# Reshaping a nanobody against a bacterial kinase

The target was a bacterial bifunctional hydroxymethylpyrimidine kinase/phosphomethylpyrimidine kinase, possibly just one domain of it: MSTIVTLSIAGSDPSGGAGIQADLKTFSALGAYGTAAITALTSQNTLGVTGVHPVAPEVVRQQLDTLADDVRIDAVKIGM

The starting binder was a nanobody (VHH): QVQLVETGGGLVQPGGSLRLSCTASGFSIANRLLTWYRQAPGKQRELVAVIIGDRNPTNYTDSVRGRFTISRDNTKNMVYLQMNSLKPEDTAVYYCNVQNVTSWGQGTQVTVSS

Predicted complex (target, then binder):
């Protein structure tokens, strides 16, 4: 398989303009198979952010461990 | 006995450099995803840098990109973080982690103070 597998390590932005949502859209548009590990949940739209719920570091690590056990990752992006 | 030991921290002036080391014992780091996290006072531990393998790409949070470099030495079973152009905002306890290692080391304190 020649498809590039990418990983976004970032927060969730339900508006789709940032975070793993924007990254996954970009990866798909570039023909890559996108994956994600979520570092925070936000409640946000185009005007602002009303809530932020950080994901515990142990849970971030668990997402990465589980994913990397099965999926070979060719590229990674870390967001805020 | 599975163990991670971070060293190389210290007190440094803004603009200075430090090289952190992480010694892994009881398992091989080869082909494992390697990370550095940091925890500033009163904050949650946050991911700073990742390297997937010997030839796989590295990446960093925006706040450290261009200043920090993660690397690995599989023959010594060590993970490194080279930190240049240090800022007071980089003050934190730094922890390494290795894929499927559920324990944390004690971390190494980095203090950037004028």
């Amino acid at each position: 398989m020649s498809t590039i597998v990418t990983l976004s390590i970032a927060g969730s932005d339900p508006s789709g303009g940032a975070g793993i949502q924007a990254d996954l859209k970009t990866f798909s548009a570039l023909g890559a198979y996108g994956t994600a590990a979520i570092t925070a949940l936000t409640s946000q739209n185009t005007l602002g952010v009303t809530g932020v719920h950080p994901v515990a570091p142990e849970v971030v690590r668990q997402q990465l461990d589980t994913l990397a056990d099965d999926v070979r990752i060719d590229a990674v992006k870390i967001g805020m | 006995q599975v163990q991670l030991v971070e060293t190389g921290g210290g007190l440094v002036q803004p603009g200075g450099s430090l090289r952190l080391s992480c010694t892994a014992s009881g398992f091989s780091i080869a082909n494992r995803l390697l990370t550095w996290y940091r925890q500033a006072p009163g904050k949650q531990r946050e991911l700073v840098a990742v390297i997937i393998g010997d030839r796989n790409p590295t990446n960093y949070t925006d706040s450290v990109r261009g200043r920090f470099t993660i690397s690995r030495d599989n023959t010594k079973n060590m993970v490194y973080l080279q930190m240049n152009s240090l800022k007071p905002e980089d003050t934190a306890v730094y922890y390494c982690n290795v894929q499927n290692v559920t324990s944390w080391g004690q971390g190494t304190q980095v203090t950037v103070s004028s």

The site combined a charged target helix, carrying R61, D65 and D69, with a loop around R72 and D74 and a strand bearing the hydrophobic V76 and I78. The nanobody's CDR3 faced the helix, and its CDR2 lay along the loop and strand. Numbering is sequential along each chain and follows no antibody scheme.

All structures and outcomes here came from computational prediction, and none was measured. Each variant was compared with the incumbent, the best design up to that point.

## CDR3 and the target helix

The mutation N97→S improved predicted binding. The binder's asparagine had rested against target R61, whereas serine only grazed it. Binder V101 gained a backbone hydrogen bond to that arginine, and binder Q44 and N59 picked up contacts with target P57 and I78, respectively. A shorter side chain may have let CDR3 settle around the arginine. This variant became the incumbent.

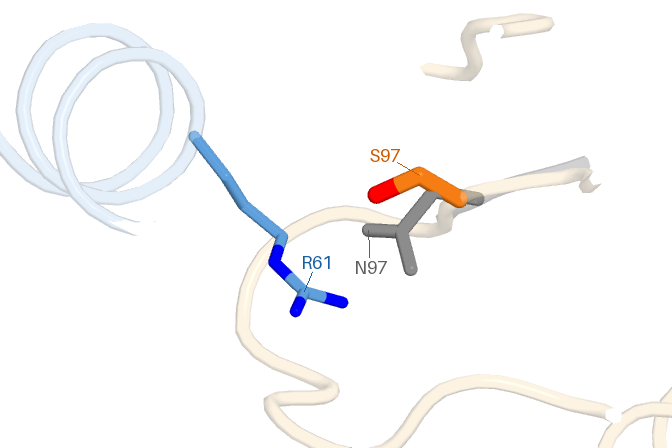
Binder N97→S is shown beside target R61, with the old side chain gray, the new one orange and the target residue blue. Here and below, any dashes link polar atoms that lie close in one sampled model; only those that persist from model to model count as bonds in the text.

## CDR2 and CDR1 near the target loop

With R55→K, predicted affinity was essentially unchanged, so arginine stayed. It had made no steady target contact, while lysine formed a salt bridge with target D74 but also approached the positive charge of target R72. Binder Q44 lost contact with target P57. The gains and losses may have cancelled.

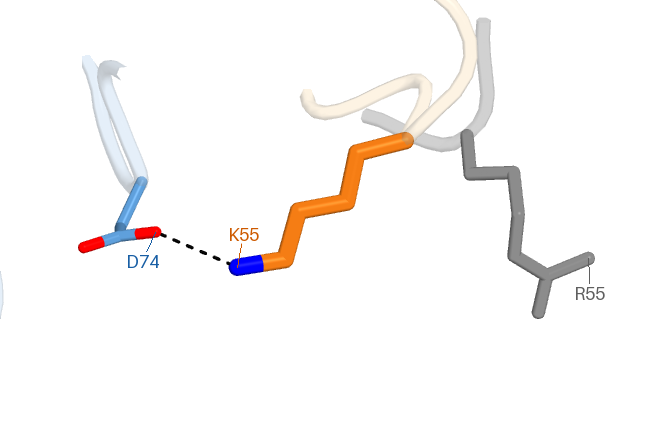
Binder R55→K is shown with target D74.

L33→I in CDR1 made a poorer predicted binder and was dropped. Both isomers touched target A68, but binder N59 lost its contact with target I78. Isoleucine branches closer to the backbone than leucine, which may have shifted the fit beyond the mutated position.

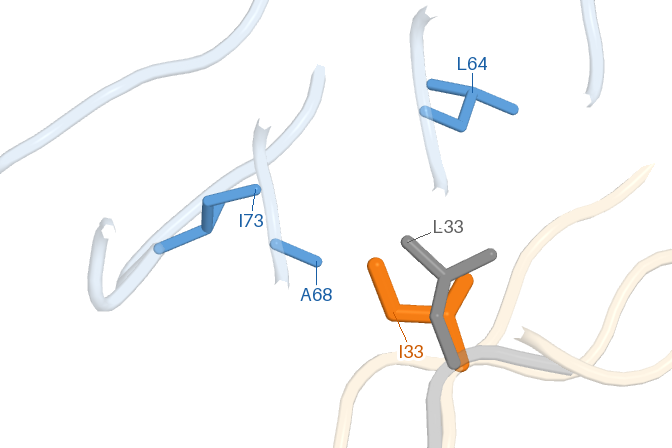
Binder L33→I is shown among target L64, A68 and I73.

## CDR3 along the charged face of the helix

S97→L ranked lower than the incumbent. Leucine made fuller contact with target R61 than serine had, but binder W104 traded that arginine for target P57, and binder Q44 lost the same proline. The added bulk apparently rearranged its neighbours at a net cost.

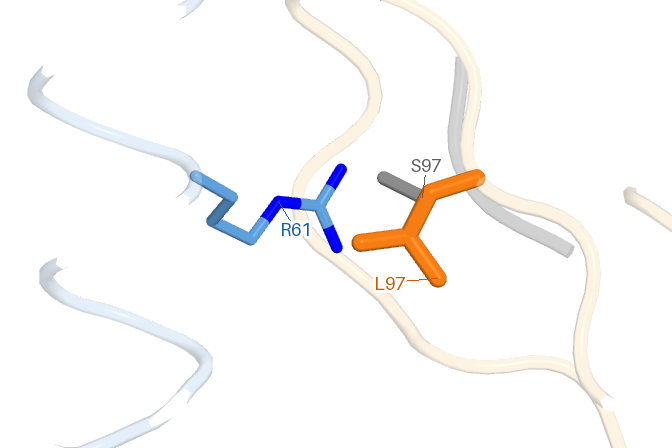
Binder S97→L appears next to target R61.

The T102→W variant was less likely to bind, by the model. The threonine's backbone had hydrogen-bonded to target R61, whereas tryptophan lay against target Q62. Binder S97 gained a hydrogen bond to the arginine, but neither new contact seemed to make up for the original backbone bond.

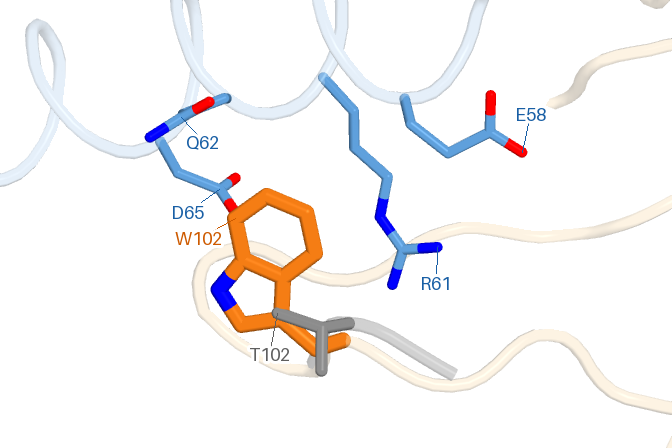
Binder T102→W is drawn with target E58, R61, Q62 and D65.

Predicted affinity was lower with S97→Q. Glutamine leaned on target R61, the backbones of binder V101 and T102 lost their hydrogen bonds to it, and binder Q44 parted from target P57. Since a polar side chain had fared poorly like a hydrophobic one, size looked like the shared problem.

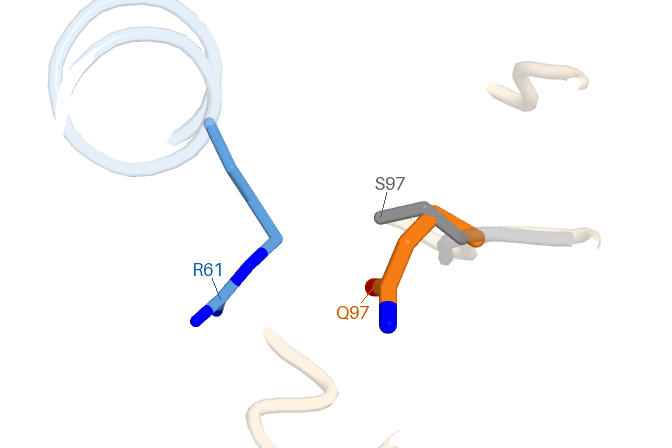
Binder S97→Q is shown beside target R61.

N100→Y reduced predicted binding. Tyrosine preserved the backbone hydrogen bond to target D65 and a hydrogen bond to target D69, but its packing moved from D65 to D69. Binder Q99 exchanged its own bond to D69 for one to the D65 backbone, and binder L33 reached target L64. Disturbing Q99 may have outweighed the new packing.

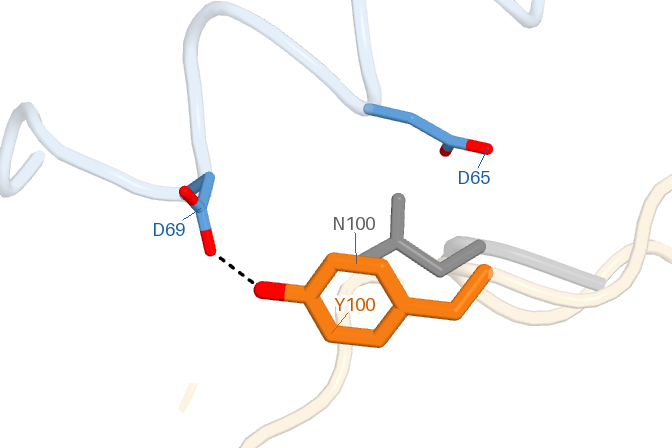
Binder N100→Y appears with target D65 and D69.

Q99→W gave a far poorer predicted binder. Glutamine had lain against target D65 and hydrogen-bonded to target D69. The variant could not be placed reliably on the target, leaving its contacts unknown, but a bulky ring plausibly suited this acidic patch less than a slim, flexible amide.

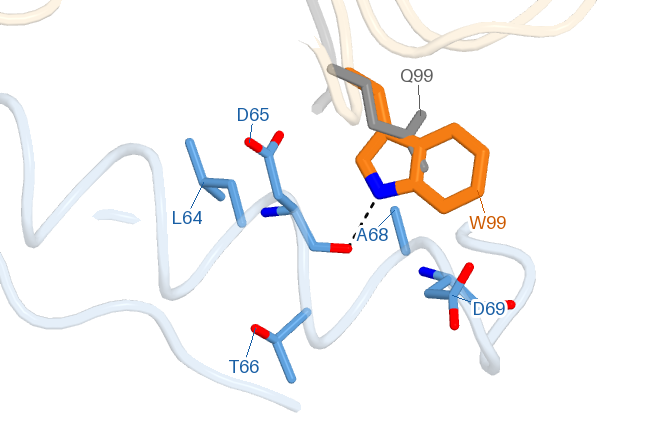
Binder Q99→W is drawn with target L64, D65, T66, A68 and D69.

S97→Y ranked far lower, and the incumbent still carried only N97→S. Serine's light touch on target R61 gave way to a complex too uncertain to interpret. Crowding was a reasonable inference, given the milder losses with leucine and glutamine.

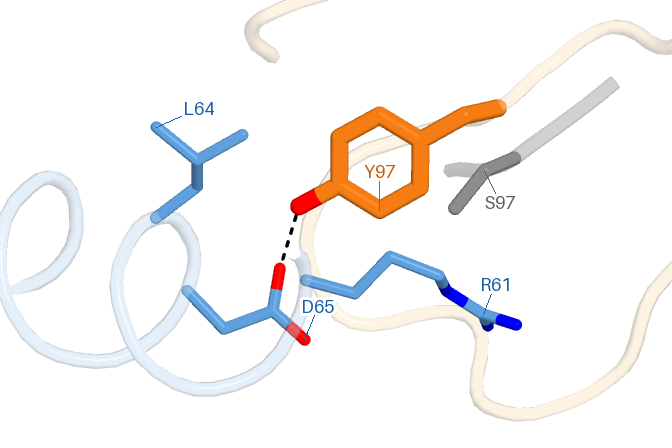
Binder S97→Y is shown with target R61, L64 and D65.

## CDR2 along the target strand and loop

N59→L sharply reduced predicted binding. Asparagine had hydrogen-bonded to the backbone of target V76 while touching that residue and target I78. No dependable arrangement emerged with leucine. Although similar in size, its side chain cannot satisfy an exposed backbone group, which may have contributed to the loss.

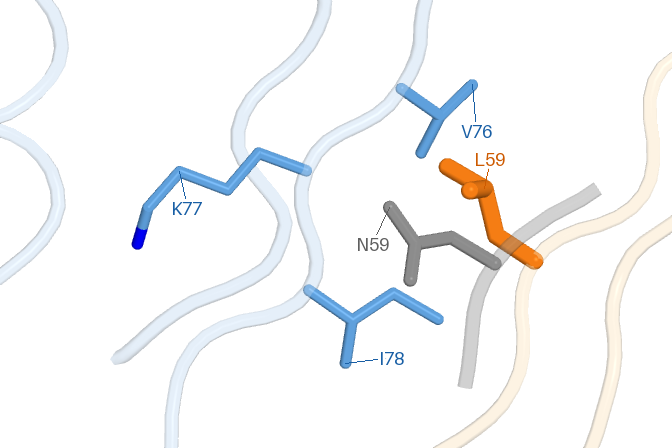
Binder N59→L appears beside target V76, K77 and I78.

P57→V raised predicted affinity and was carried forward. Valine touched target D74 and A75 just as proline had, and binder L33 gained contact with target L64. The local contacts did not explain the gain, though removing proline's ring may have let the CDR2 backbone adjust.

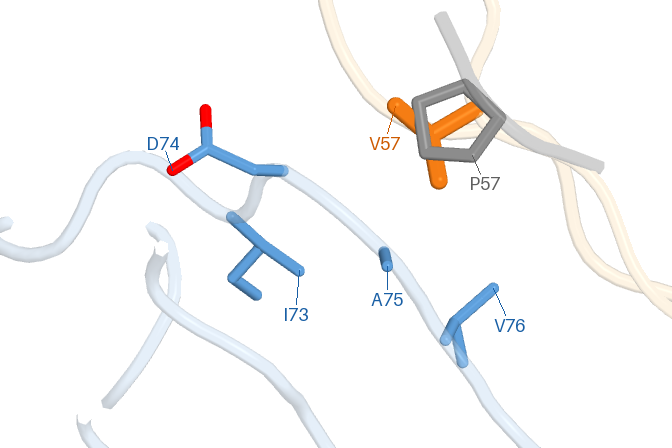
Binder P57→V is drawn with target I73, D74, A75 and V76.

The D54→Y variant ranked below this new incumbent. Aspartate had formed a salt bridge with target R72, whereas tyrosine lay against the arginine and hydrogen-bonded to the backbone of target I73. Binder L33 also lost target L64 and A68, and binder V57 lost target D74. The new contacts apparently could not repay the loss of the charge pair and the surrounding packing.

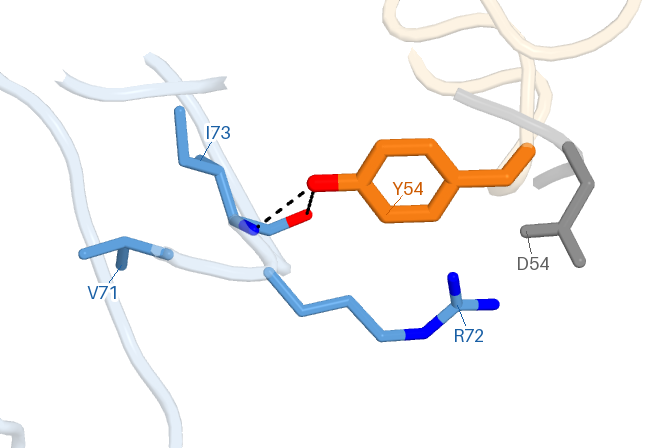
Binder D54→Y is shown with target V71, R72 and I73.

V50→I produced a better predicted binder, which became the incumbent. Both side chains met target V76 and I78, and no contacts changed elsewhere. Isoleucine's extra carbon probably filled the space over this hydrophobic patch more completely, illustrating how a fit can improve with the same partners.

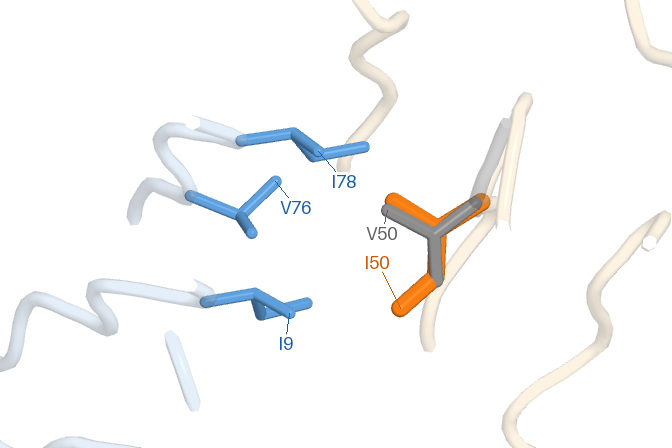
Binder V50→I appears with target I9, V76 and I78.

With N59→R, predicted affinity was far lower. Arginine retained the hydrogen bond to the target V76 backbone and the contacts with V76 and I78. However, binder I50 lost both of those target residues, and binder L47 lost I78. The long, charged side chain may have pried the hydrophobic patch open. Together with leucine, it suggested that position 59 needed to be both compact and polar.

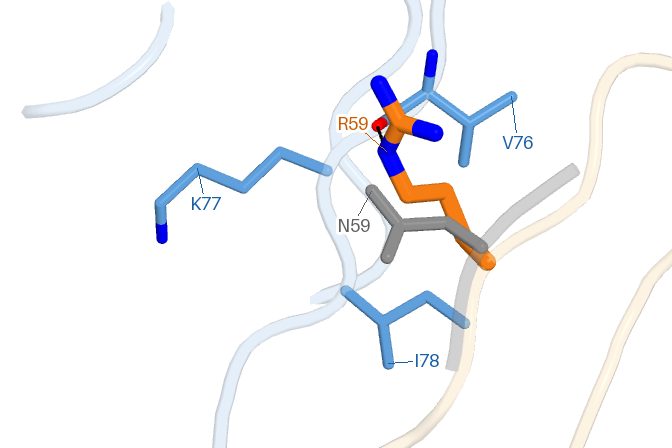
Binder N59→R is drawn beside target V76, K77 and I78.

## The flanks of CDR3 and CDR2

S103→I made binding less likely, by the model, and serine stayed. The backbone hydrogen bond to target R61 survived, but binder W104 lost target P57 and binder V57 lost target V76. A branched hydrophobic side chain may have nudged the nanobody enough to loosen both nearby and distant packing.

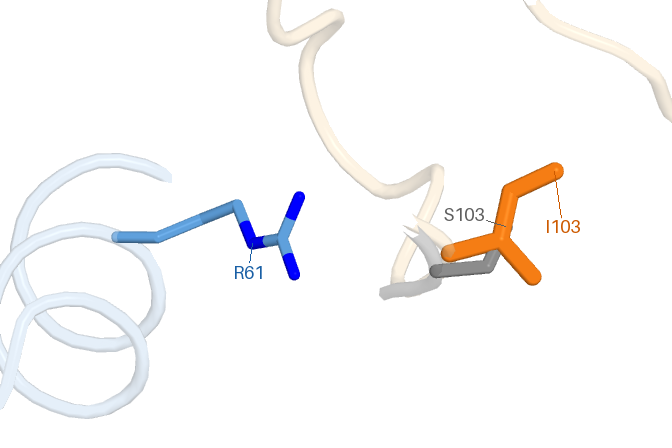
Binder S103→I is shown next to target R61.

V57→I left predicted binding about level and was not kept. Valine by then touched target D74, A75 and V76. Isoleucine gave up V76, while binder R55 gained a hydrogen bond to the backbone of target I73, in what seemed an even exchange.

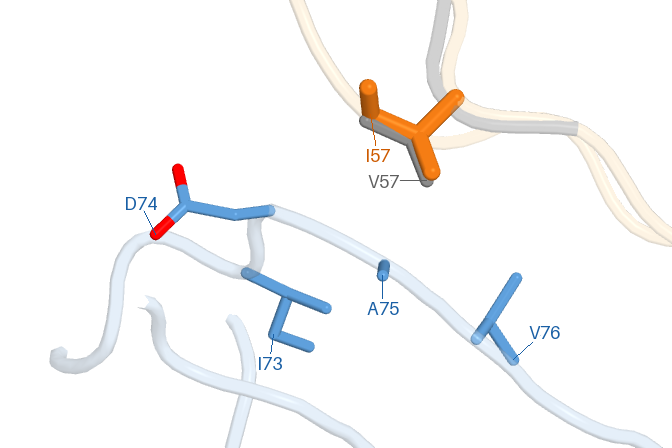
Binder V57→I appears with target I73, D74, A75 and V76.

## CDR3 backbone and side chains at the helix

N100→G ranked about the same as the incumbent, which was retained. Glycine lost the side-chain hydrogen bond to target D69 but kept the backbone bond to target D65. The asparagine side chain thus appeared dispensable, and tyrosine's earlier penalty more likely came from its bulk.

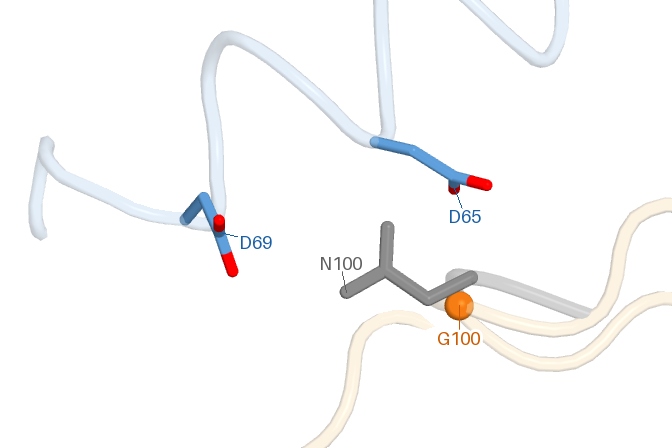
Binder N100→G is drawn with target D65 and D69.

Predicted affinity hardly moved with S103→Q, so it was not adopted. The backbone hydrogen bond to target R61 gave way to a glancing contact, and binder W104 lost target P57. Isoleucine had kept that bond yet ranked lower, so the bond alone did not explain the outcomes here.

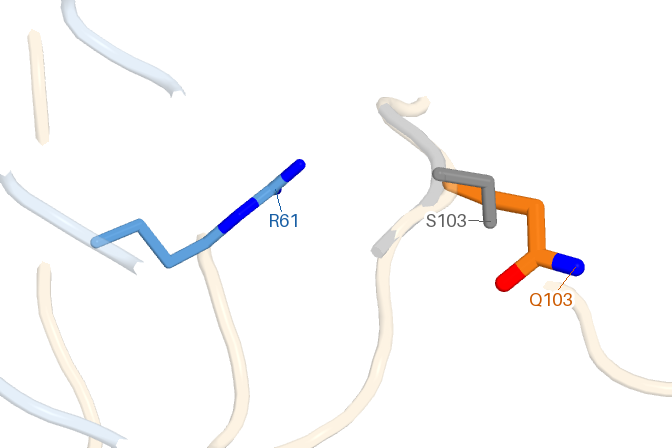
Binder S103→Q is shown beside target R61.

S97→V was neither a better nor a poorer predicted binder, and serine remained. Valine made fuller contact with target R61, binder Y37 also reached that arginine, and a backbone hydrogen bond to it passed from binder T102 to V101. Valine is shorter than asparagine, leucine, glutamine and tyrosine, suggesting that reach mattered more than polarity, although those were assessed in earlier designs.

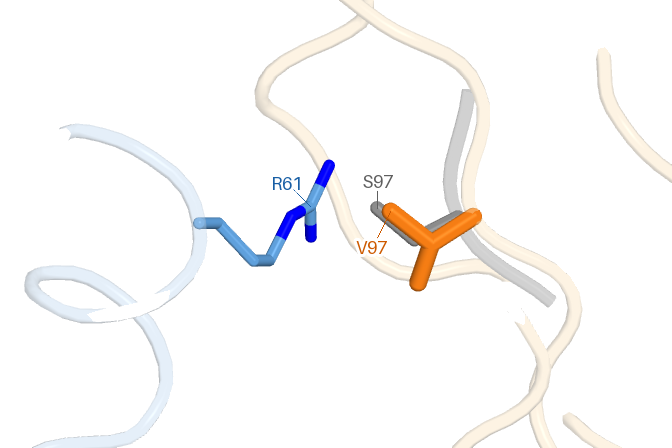
Binder S97→V appears next to target R61.

## The whole interface

The best design combined V50→I, P57→V and N97→S, and its predicted affinity was far higher than that of the starting nanobody: QVQLVETGGGLVQPGGSLRLSCTASGFSIANRLLTWYRQAPGKQRELVAIIIGDRNVTNYTDSVRGRFTISRDNTKNMVYLQMNSLKPEDTAVYYCSVQNVTSWGQGTQVTVSS

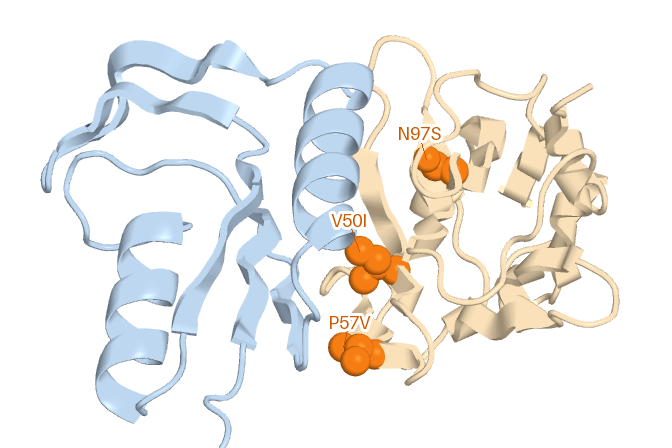
The final complex is shown with the target pale blue, the binder pale orange and the mutated side chains I50, V57 and S97 as orange spheres.

In this confidently modelled complex, CDR2 covered the target's strand and loop. The predictions favored aliphatic side chains over target V76 and I78, with isoleucine at binder position 50 supported by L47 and I52. They favored a compact asparagine at binder position 59 to bond with the strand's backbone, valine or isoleucine at 57, and aspartate at 54 opposite target R72.

Along the helix, the predictions favored binder L33 against target L64 and A68, and binder Q99 against target D65 and D69. Target R61 was held by the CDR3 backbone and binder W104, an arrangement best served by a short residue, serine or valine, at binder position 97. Binder Q44 and R45 bordered the site at target P57.

The changes to avoid, by the model, were mostly added bulk in the binder: long side chains at 97, arginine at 59, and the aromatic rings tried at 54, 97, 99, 100 and 102. Leucine at 59 and isoleucine at 33 or 103 were also disfavored. Overall, the predictions favored modest changes of shape that covered the target's hydrophobic strand, preserved the hydrogen bond to its backbone and left room around target R61.